User: A strand histidine sits amid the site that this nanobody faces on its target, a hypervirulence associated TUDOR domain-containing protein from Pseudomonadota.

Target: MPLQSFKIGDIVSWNSEAGHVSGRIRAIHFTPFLVNGYQHHATLTEPQYEIESLKTAHIAFHKGSALTIGE

Starting binder: EVQLVESGGGVVQPGGSLRLSCAASGFTVSTAILYWYRQAAGIERELIARIFSGWPPAYVDSVKGRFTISRDNSENTMYLQMNSLRAEDTGLYYCAKQVTREGYYAEDIWGQGTLVTVSS

Predicted complex (target, then binder):
């Protein structure tokens, strides 16, 4: 099975409560990190991505399994 | 409870400077995703700056080089330093915090705003 991976600069998309959203990957976490006081449990085999929304300046945090390449 | 209180607005001549403050309670600014927005009369709120740990600060083109977003973690406060002010900078300035649920934006929590007027 191919390992799902993305790189900084990739345009990706996901489904949210507000509908289909796309963004650009700005950072990748391979170890736990904090956002708003909550710890996100990124690992080497399940990294988490920080994504800047294309429509707004909001920031998303998703595992690769939640993301699709492209808008 | 999460609260944001803006201050530092006022009347200033073109070319002048102001520093806005956004005092936060109920959360720690150091790990938060924080914004400055402004709203001129008859216009939708405009995002002007974002600060988030680990990312470079972001600015709308119209304020780049003139405005600087920053924070002081010991005072739990975010700032907007506004230099070389112009008449088009007049408006109500809000700070905001992104609330994230399920890995993405759920809502913003807003302050009440502080008024900046640039006039001769």
């Amino acid at each position: 099975m191919p390992l799902q991976s993305f790189k900084i600069g990739d345009i990706v998309s996901w489904n949210s409560e507000a509908g289909h959203v796309s963004g650009r990957i700005r950072a990748i976490h391979f170890t736990p990190f904090l956002v708003n006081g909550y710890q996100h449990h990124a690992t080497l085999t399940e990294p988490q991505y920080e994504i800047e929304s294309l429509k707004t300046a909001h920031i998303a945090f998703h595992k690769g399994s939640a993301l699709t390449i492209g808008e | 409870e999460v609260q944001l209180v803006e201050s530092g607005g006022g009347v200033v001549q073109p070319g002048g400077s102001l520093r806005l403050s956004c005092a936060a309670s109920g959360f720690t600014v150091s790990t938060a995703i924080l914004y400055w927005y402004r709203q001129a009369a008859g216009i939708e709120r405009e995002l002007i700056a974002r600060i988030f740990s680990g990312w470079p600060p972001a600015y709308v083109d119209s304020v780049k080089g003139r405005f600087t977003i920053s924070r002081d973690n010991s005072e739990n406060t975010m700032y907007l330093q506004m230099n070389s002010l112009r008449a088009e900078d007049t408006g109500l300035y809000y700070c905001a915090k992104q609330v994230t649920r399920e890995g993405y934006y759920a809502e913003d929590i807003w302050g009440q705003g502080t008024l900046v007027t640039v006039s001769s």

Model: That is target H58. The structures and binding effects here are all predicted, not measured. Numbering is sequential along each chain, not by an antibody scheme. Each design mutates the parent sequence, the best binder so far.

User: Binder R50 pairs with target E52, and G103 bonds to target F61's backbone. Do R50S and G103N cost any binding?

Model: No, predicted binding holds, and the parent sequence stays. Serine bonds to target R26, perhaps offsetting the lost salt bridge, while asparagine keeps the backbone bond.

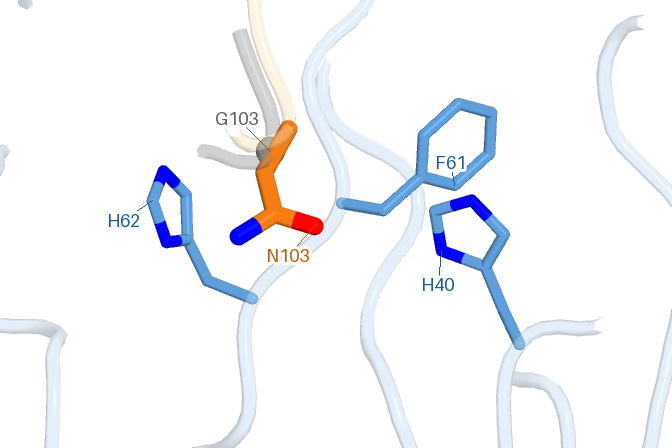
G103N near target H40, F61 and H62, with the old side chain gray, the new orange and the target blue. Dashes in these pictures mark polar contacts in a single prediction; the discussion ignores those that don't recur across predictions.

User: Binder Y105 rests on target H58. After Y105R, with R50T at the salt bridge, how well does it bind?

Model: Probably less well. No reliable pose emerges to explain why.

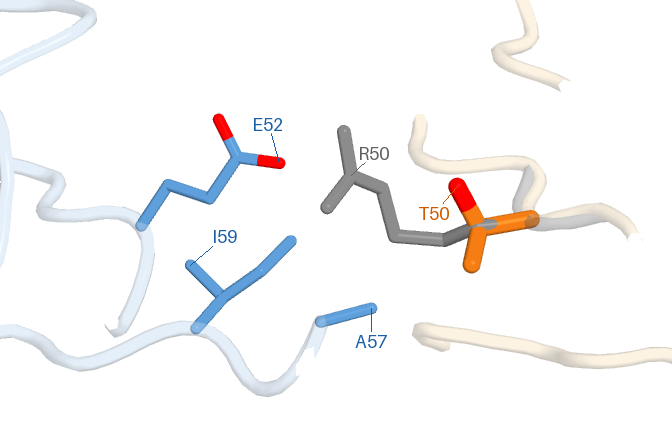
R50T, overlaid on the earlier pose, near target E52, A57 and I59.

User: Binder W55 touches target R26, E50, E52 and I59. Would W55F, with Y105Q beside target H58, bind more strongly or weakly?

Model: More strongly, by prediction, so both mutations enter the parent sequence. The pose shifts: F55 meets target A27 and H29, and Q105 meets target T56 and H58. New binder hydrogen bonds to target N36 may help, though neither mutation is tested alone.

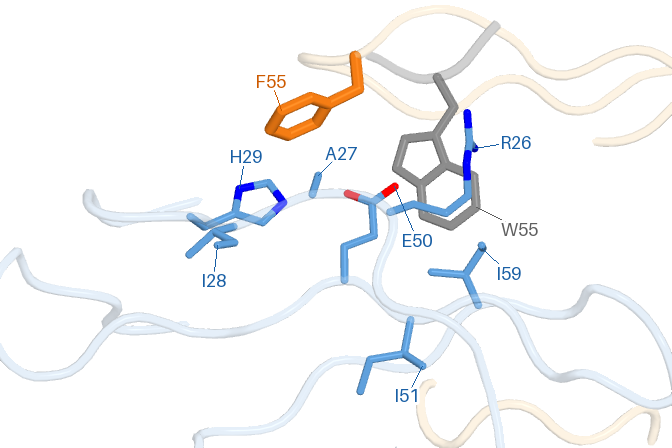
W55F near target R26, A27, H29 and E50.

User: Binder G103 now bonds to target S53 and I59, and Q105 touches target H58. Does binding rise after G103Y and Q105Y?

Model: No, it is predicted to stay flat, and neither is kept. Y103 bonds to target E17 while binder E102 loses its bond there, possibly an even trade.

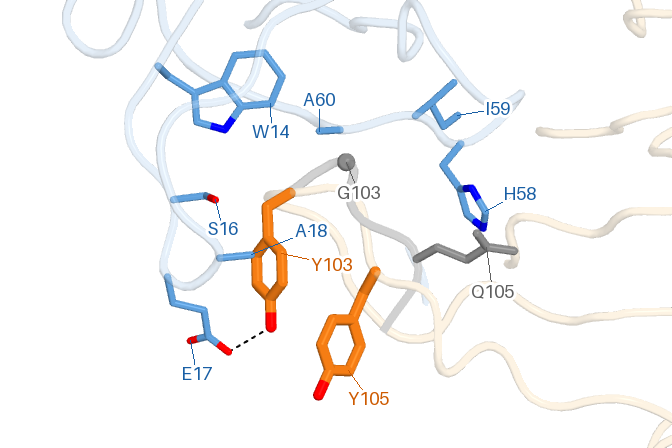
G103Y and Q105Y near target S16, E17 and H58.

User: Binder F55 lies against target A27 and H29, and V99's backbone bonds to target N36. How do F55H and V99Y alter recognition?

Model: Predicted recognition worsens sharply. Without a dependable pose, the cause is unclear.

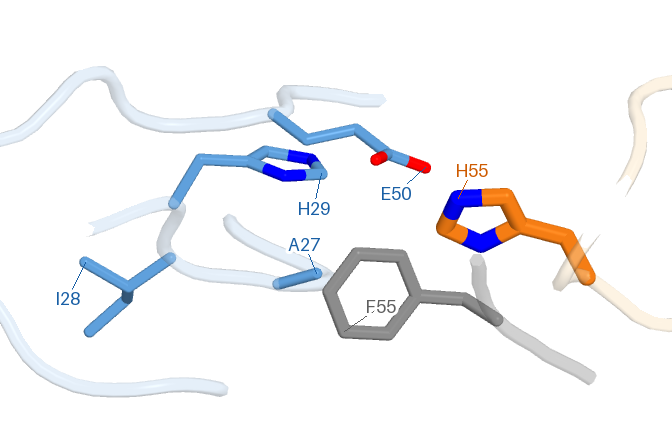
F55H near target A27, H29 and E50.

User: Binder Y104 covers target S16 to A18, and D108 bonds to target H58. Would Y104E and D108L disrupt binding?

Model: Yes, modelled binding suffers. E104 only grazes target S16, and leucine touches H58 without bonding. Losing the ring, losing the bond or placing an acid near target E17 could each matter.

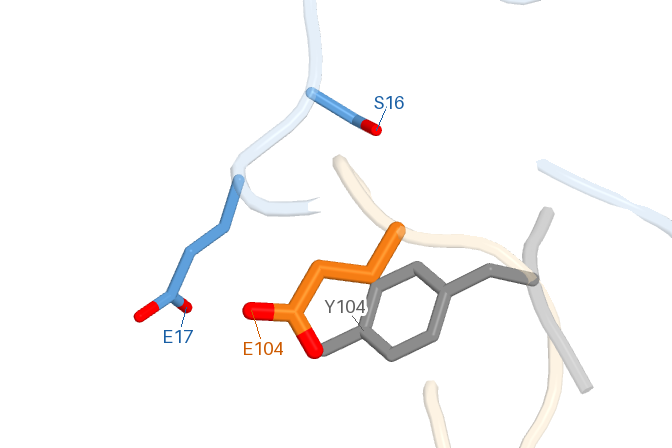
Y104E near target S16 and E17, with the old binder overlaid on the new pose.

User: Returning to the contacts with target A27, H29 and N36, do F55Q and V99H cost anything?

Model: Yes, some predicted binding is lost. Q55 meets target A27 and E50, and H99 skims N36. Binder R101 also loses bonds to target H40 and F61, suggesting a disturbed CDR3 loop.

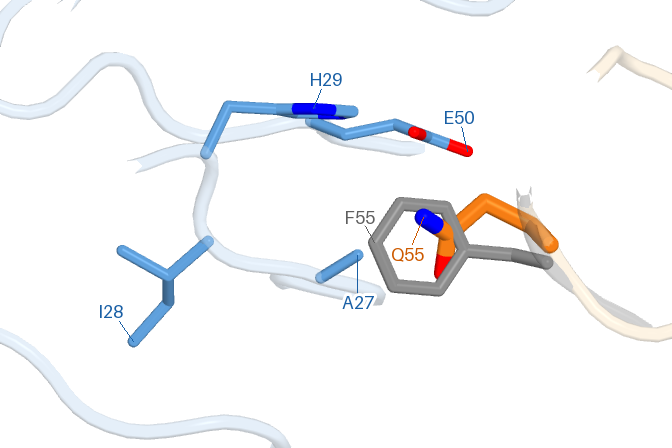
F55Q near target A27, H29 and E50.

User: Binder F52 contacts target V35, E50 and F61. After F52D, with G103A beside target S53, how well does it bind?

Model: Probably less well. A103 reaches target W14 and H58. D52 pairs with target R26 but sits near the like-charged E50, likely a poor exchange for aromatic packing.

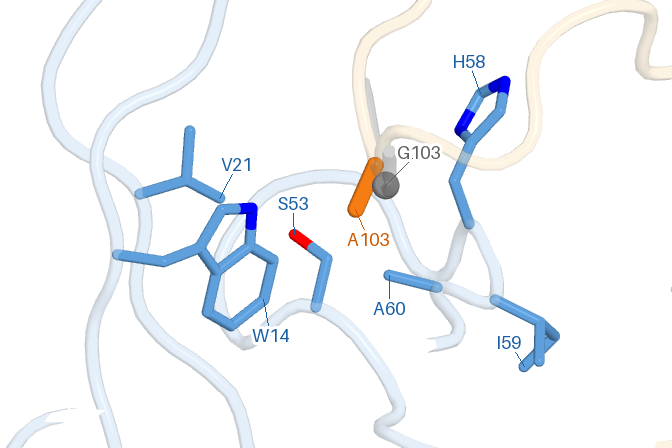
G103A near target W14, S53 and H58.

User: Binder G103 bonds to target S53 and I59, and Q105 touches target T56 and H58. Is a design with G103L and Q105H stronger or weaker?

Model: Neither; it is predicted to be comparable, and the parent sequence stays. Leucine lies against target S53 and H58 to A60, while H105 only brushes target A18, so gains and losses may cancel.

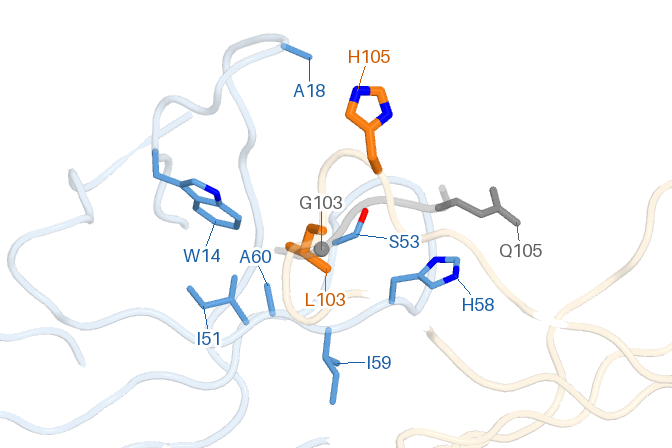
G103L and Q105H near target A18, S53, H58 and A60.

User: Binder R50 bonds to target E52 and A57, and Y104 to target E17. Does binding rise after R50K and Y104W?

Model: No, computed binding falls steeply, with no trustworthy pose. Lysine's fewer hydrogen-bond donors or tryptophan's bulk might be responsible.

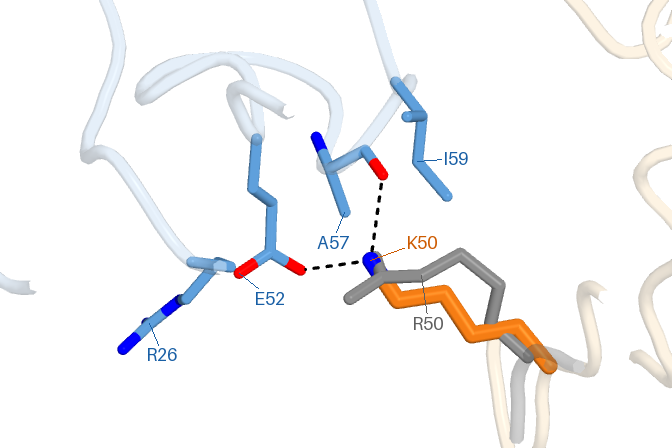
R50K near target E52, A57 and I59.

User: Binder E102 contacts target W14, S16 and E17. How does E102R, with Q105Y beside target H58, alter recognition?

Model: Modelled recognition worsens. R102 forms a salt bridge with target E17 and Y105 touches H58, but binder R101 loses packing against target V35 and Y38, which may outweigh the new pairing.

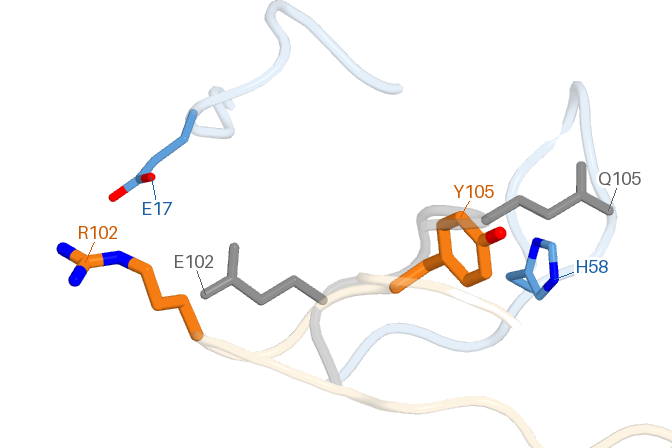
E102R and Q105Y near target E17 and H58, with the old binder overlaid on the new pose.

User: Binder P57 has no lasting target contact, and G103 bonds to target S53 and I59. Would P57L and G103L disrupt binding?

Model: No, they greatly enhance predicted binding, and both join the parent sequence. L103 nestles among target W14, V21, S53 and H58 to A60, plausibly filling a largely hydrophobic hollow. L57 makes no steady contact. Since G103L with Q105H gives no gain, retaining Q105 or an indirect effect of L57 may matter too.

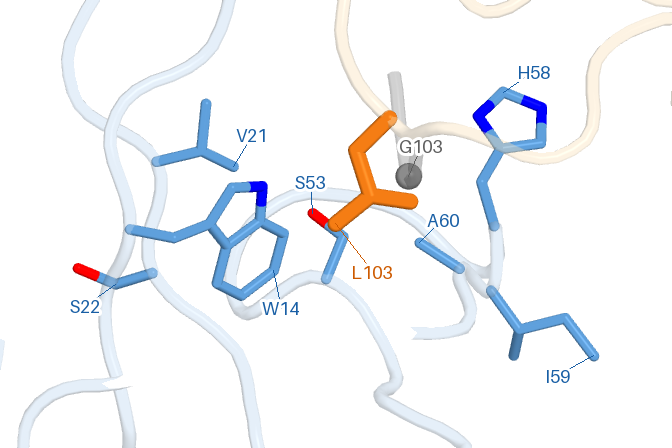
G103L near target W14, V21, S53 and A60.

User: Binder L103 occupies that hollow, and D108 bonds to target H58. Do L103Y and D108E cost any binding?

Model: Yes, a large loss is predicted. E108 keeps the bond, and tyrosine keeps leucine's partners except target V21. A flat ring or a longer acid may fit poorly, but the contacts hardly explain so large a drop.

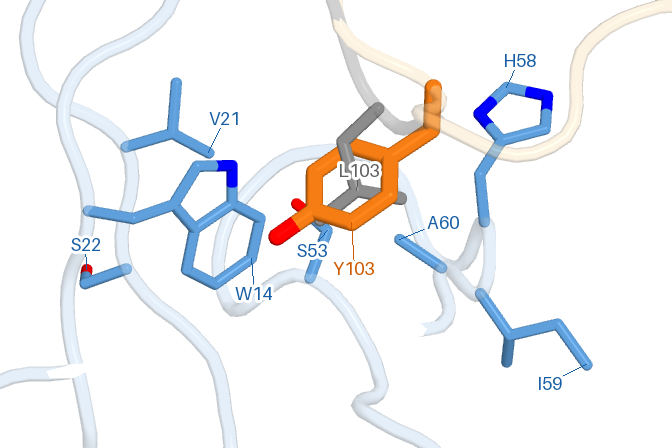
L103Y near target W14, V21 and H58.

User: Binder Y35 bonds to target A57's backbone and touches H58, while F55 now has no steady partner. After Y35R and F55P, how well does it bind?

Model: Probably less well. R35 retains only target H58, and P55 grazes target A27. Binder L47 and R50 also release target A57, a plausible cause.

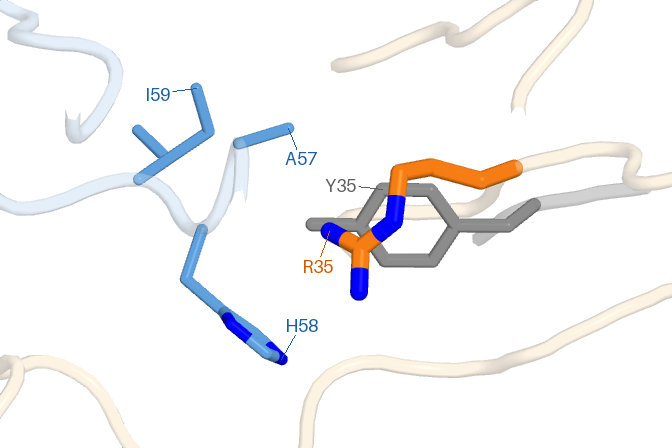
Y35R near target A57, H58 and I59.

User: Binder E102 now just brushes target A60. Would E102Y, with Y35S at the target A57 contact, make a stronger or weaker binder?

Model: Much weaker, by prediction. Y102 gains target H40 and H62, but S35 has no stable contact, probably being too short to reach.

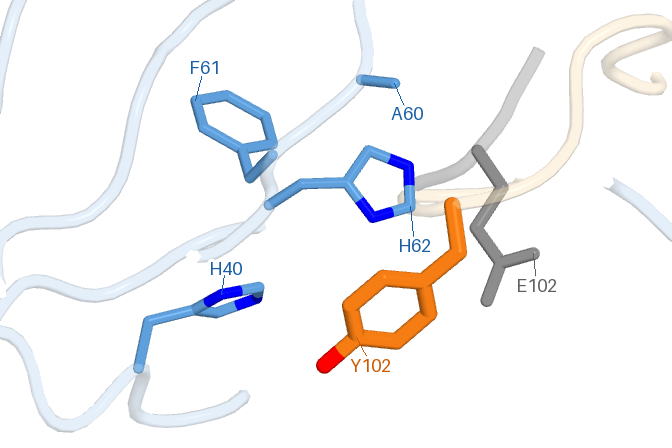
E102Y near target H40, A60 and H62.

User: Binder I33 touches target V35, I59 and F61, and R101 contacts target V35, Y38 and H40. Does binding rise after I33D and R101Q?

Model: No, it is expected to fall sharply. The pose is uncertain, though burying aspartate against hydrophobic side chains is likely costly.

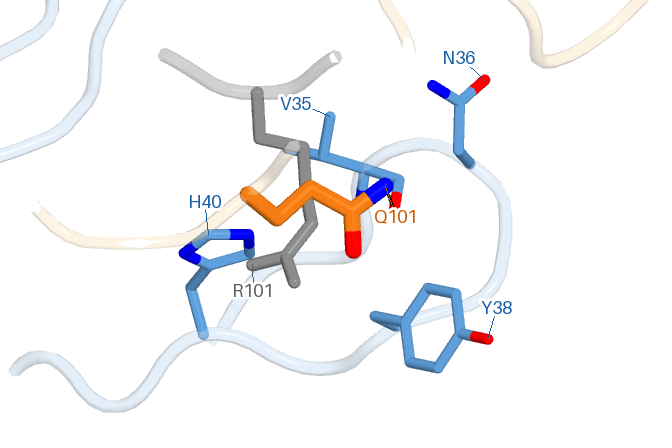
R101Q near target V35, Y38 and H40.

User: Binder T31 bonds to the backbones of target N36 and G37, and R101 to target H40. How do T31L and R101M alter recognition?

Model: Computed recognition becomes far worse. Both replacements still pack, but the bonds to target G37 and H40 vanish, suggesting that nonpolar bulk cannot replace those polar groups.

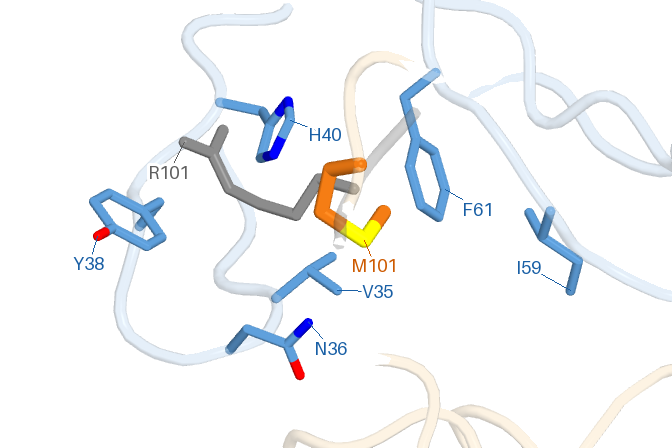
R101M near target V35, H40 and F61.

User: Binder A32 and E102 lightly touch target N36 and A60, respectively. Would A32L and E102W disrupt binding?

Model: Yes, severely, according to the prediction. L32 presses against target N36, W102 skims target A60 and H62, and binder Y104 loses target S16. Crowding is possible, but the contacts offer no clear explanation.

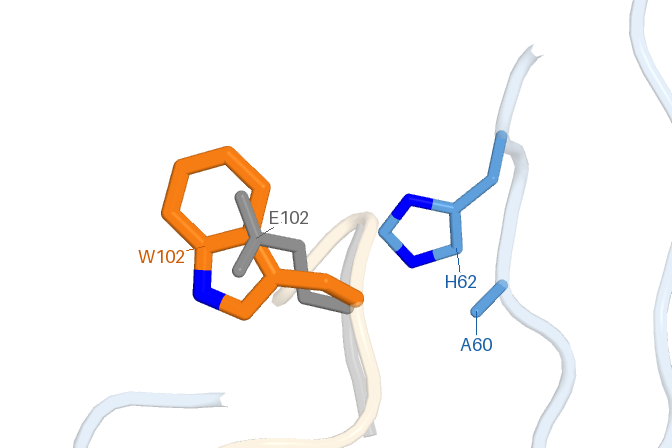
E102W near target A60 and H62.

User: Which design is best overall?

Model: The one carrying W55F, P57L, G103L and Y105Q. It is predicted to bind far better than the start, with moderate confidence in its interface.

Final binder: EVQLVESGGGVVQPGGSLRLSCAASGFTVSTAILYWYRQAAGIERELIARIFSGFPLAYVDSVKGRFTISRDNSENTMYLQMNSLRAEDTGLYYCAKQVTRELYQAEDIWGQGTLVTVSS

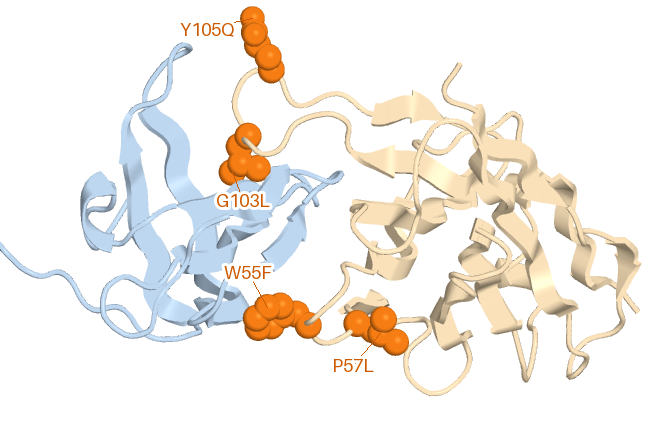
The final complex, with the target pale blue, the binder pale orange and the mutated side chains as orange spheres.

User: What does this target want from a binder?

Model: The predictions favor hydrophobic packing against its strands, edged by hydrogen bonds. Binder I33 and F52 cover target V35, I59 and F61, while a branched leucine at binder 103, alongside L57 and Q105, reaches target W14 and V21. Binder Y104 lays a ring on the target's S16 to A18 loop.

The favored polar groups on the binder are T31's hydroxyl for target G37, Y35's long-reaching phenol for target A57, and D108's short acid for target H58. Arginines at binder 50 and 101 serve target E52 and H40, although a design with S50 holds level.

The predictions disfavor designs with acids at binder 33, 52 or 104, nonpolar replacements at 31 and 101, bulky residues at 102, or loss of Y35. Because the mutations come in pairs, each single-position preference remains an inference.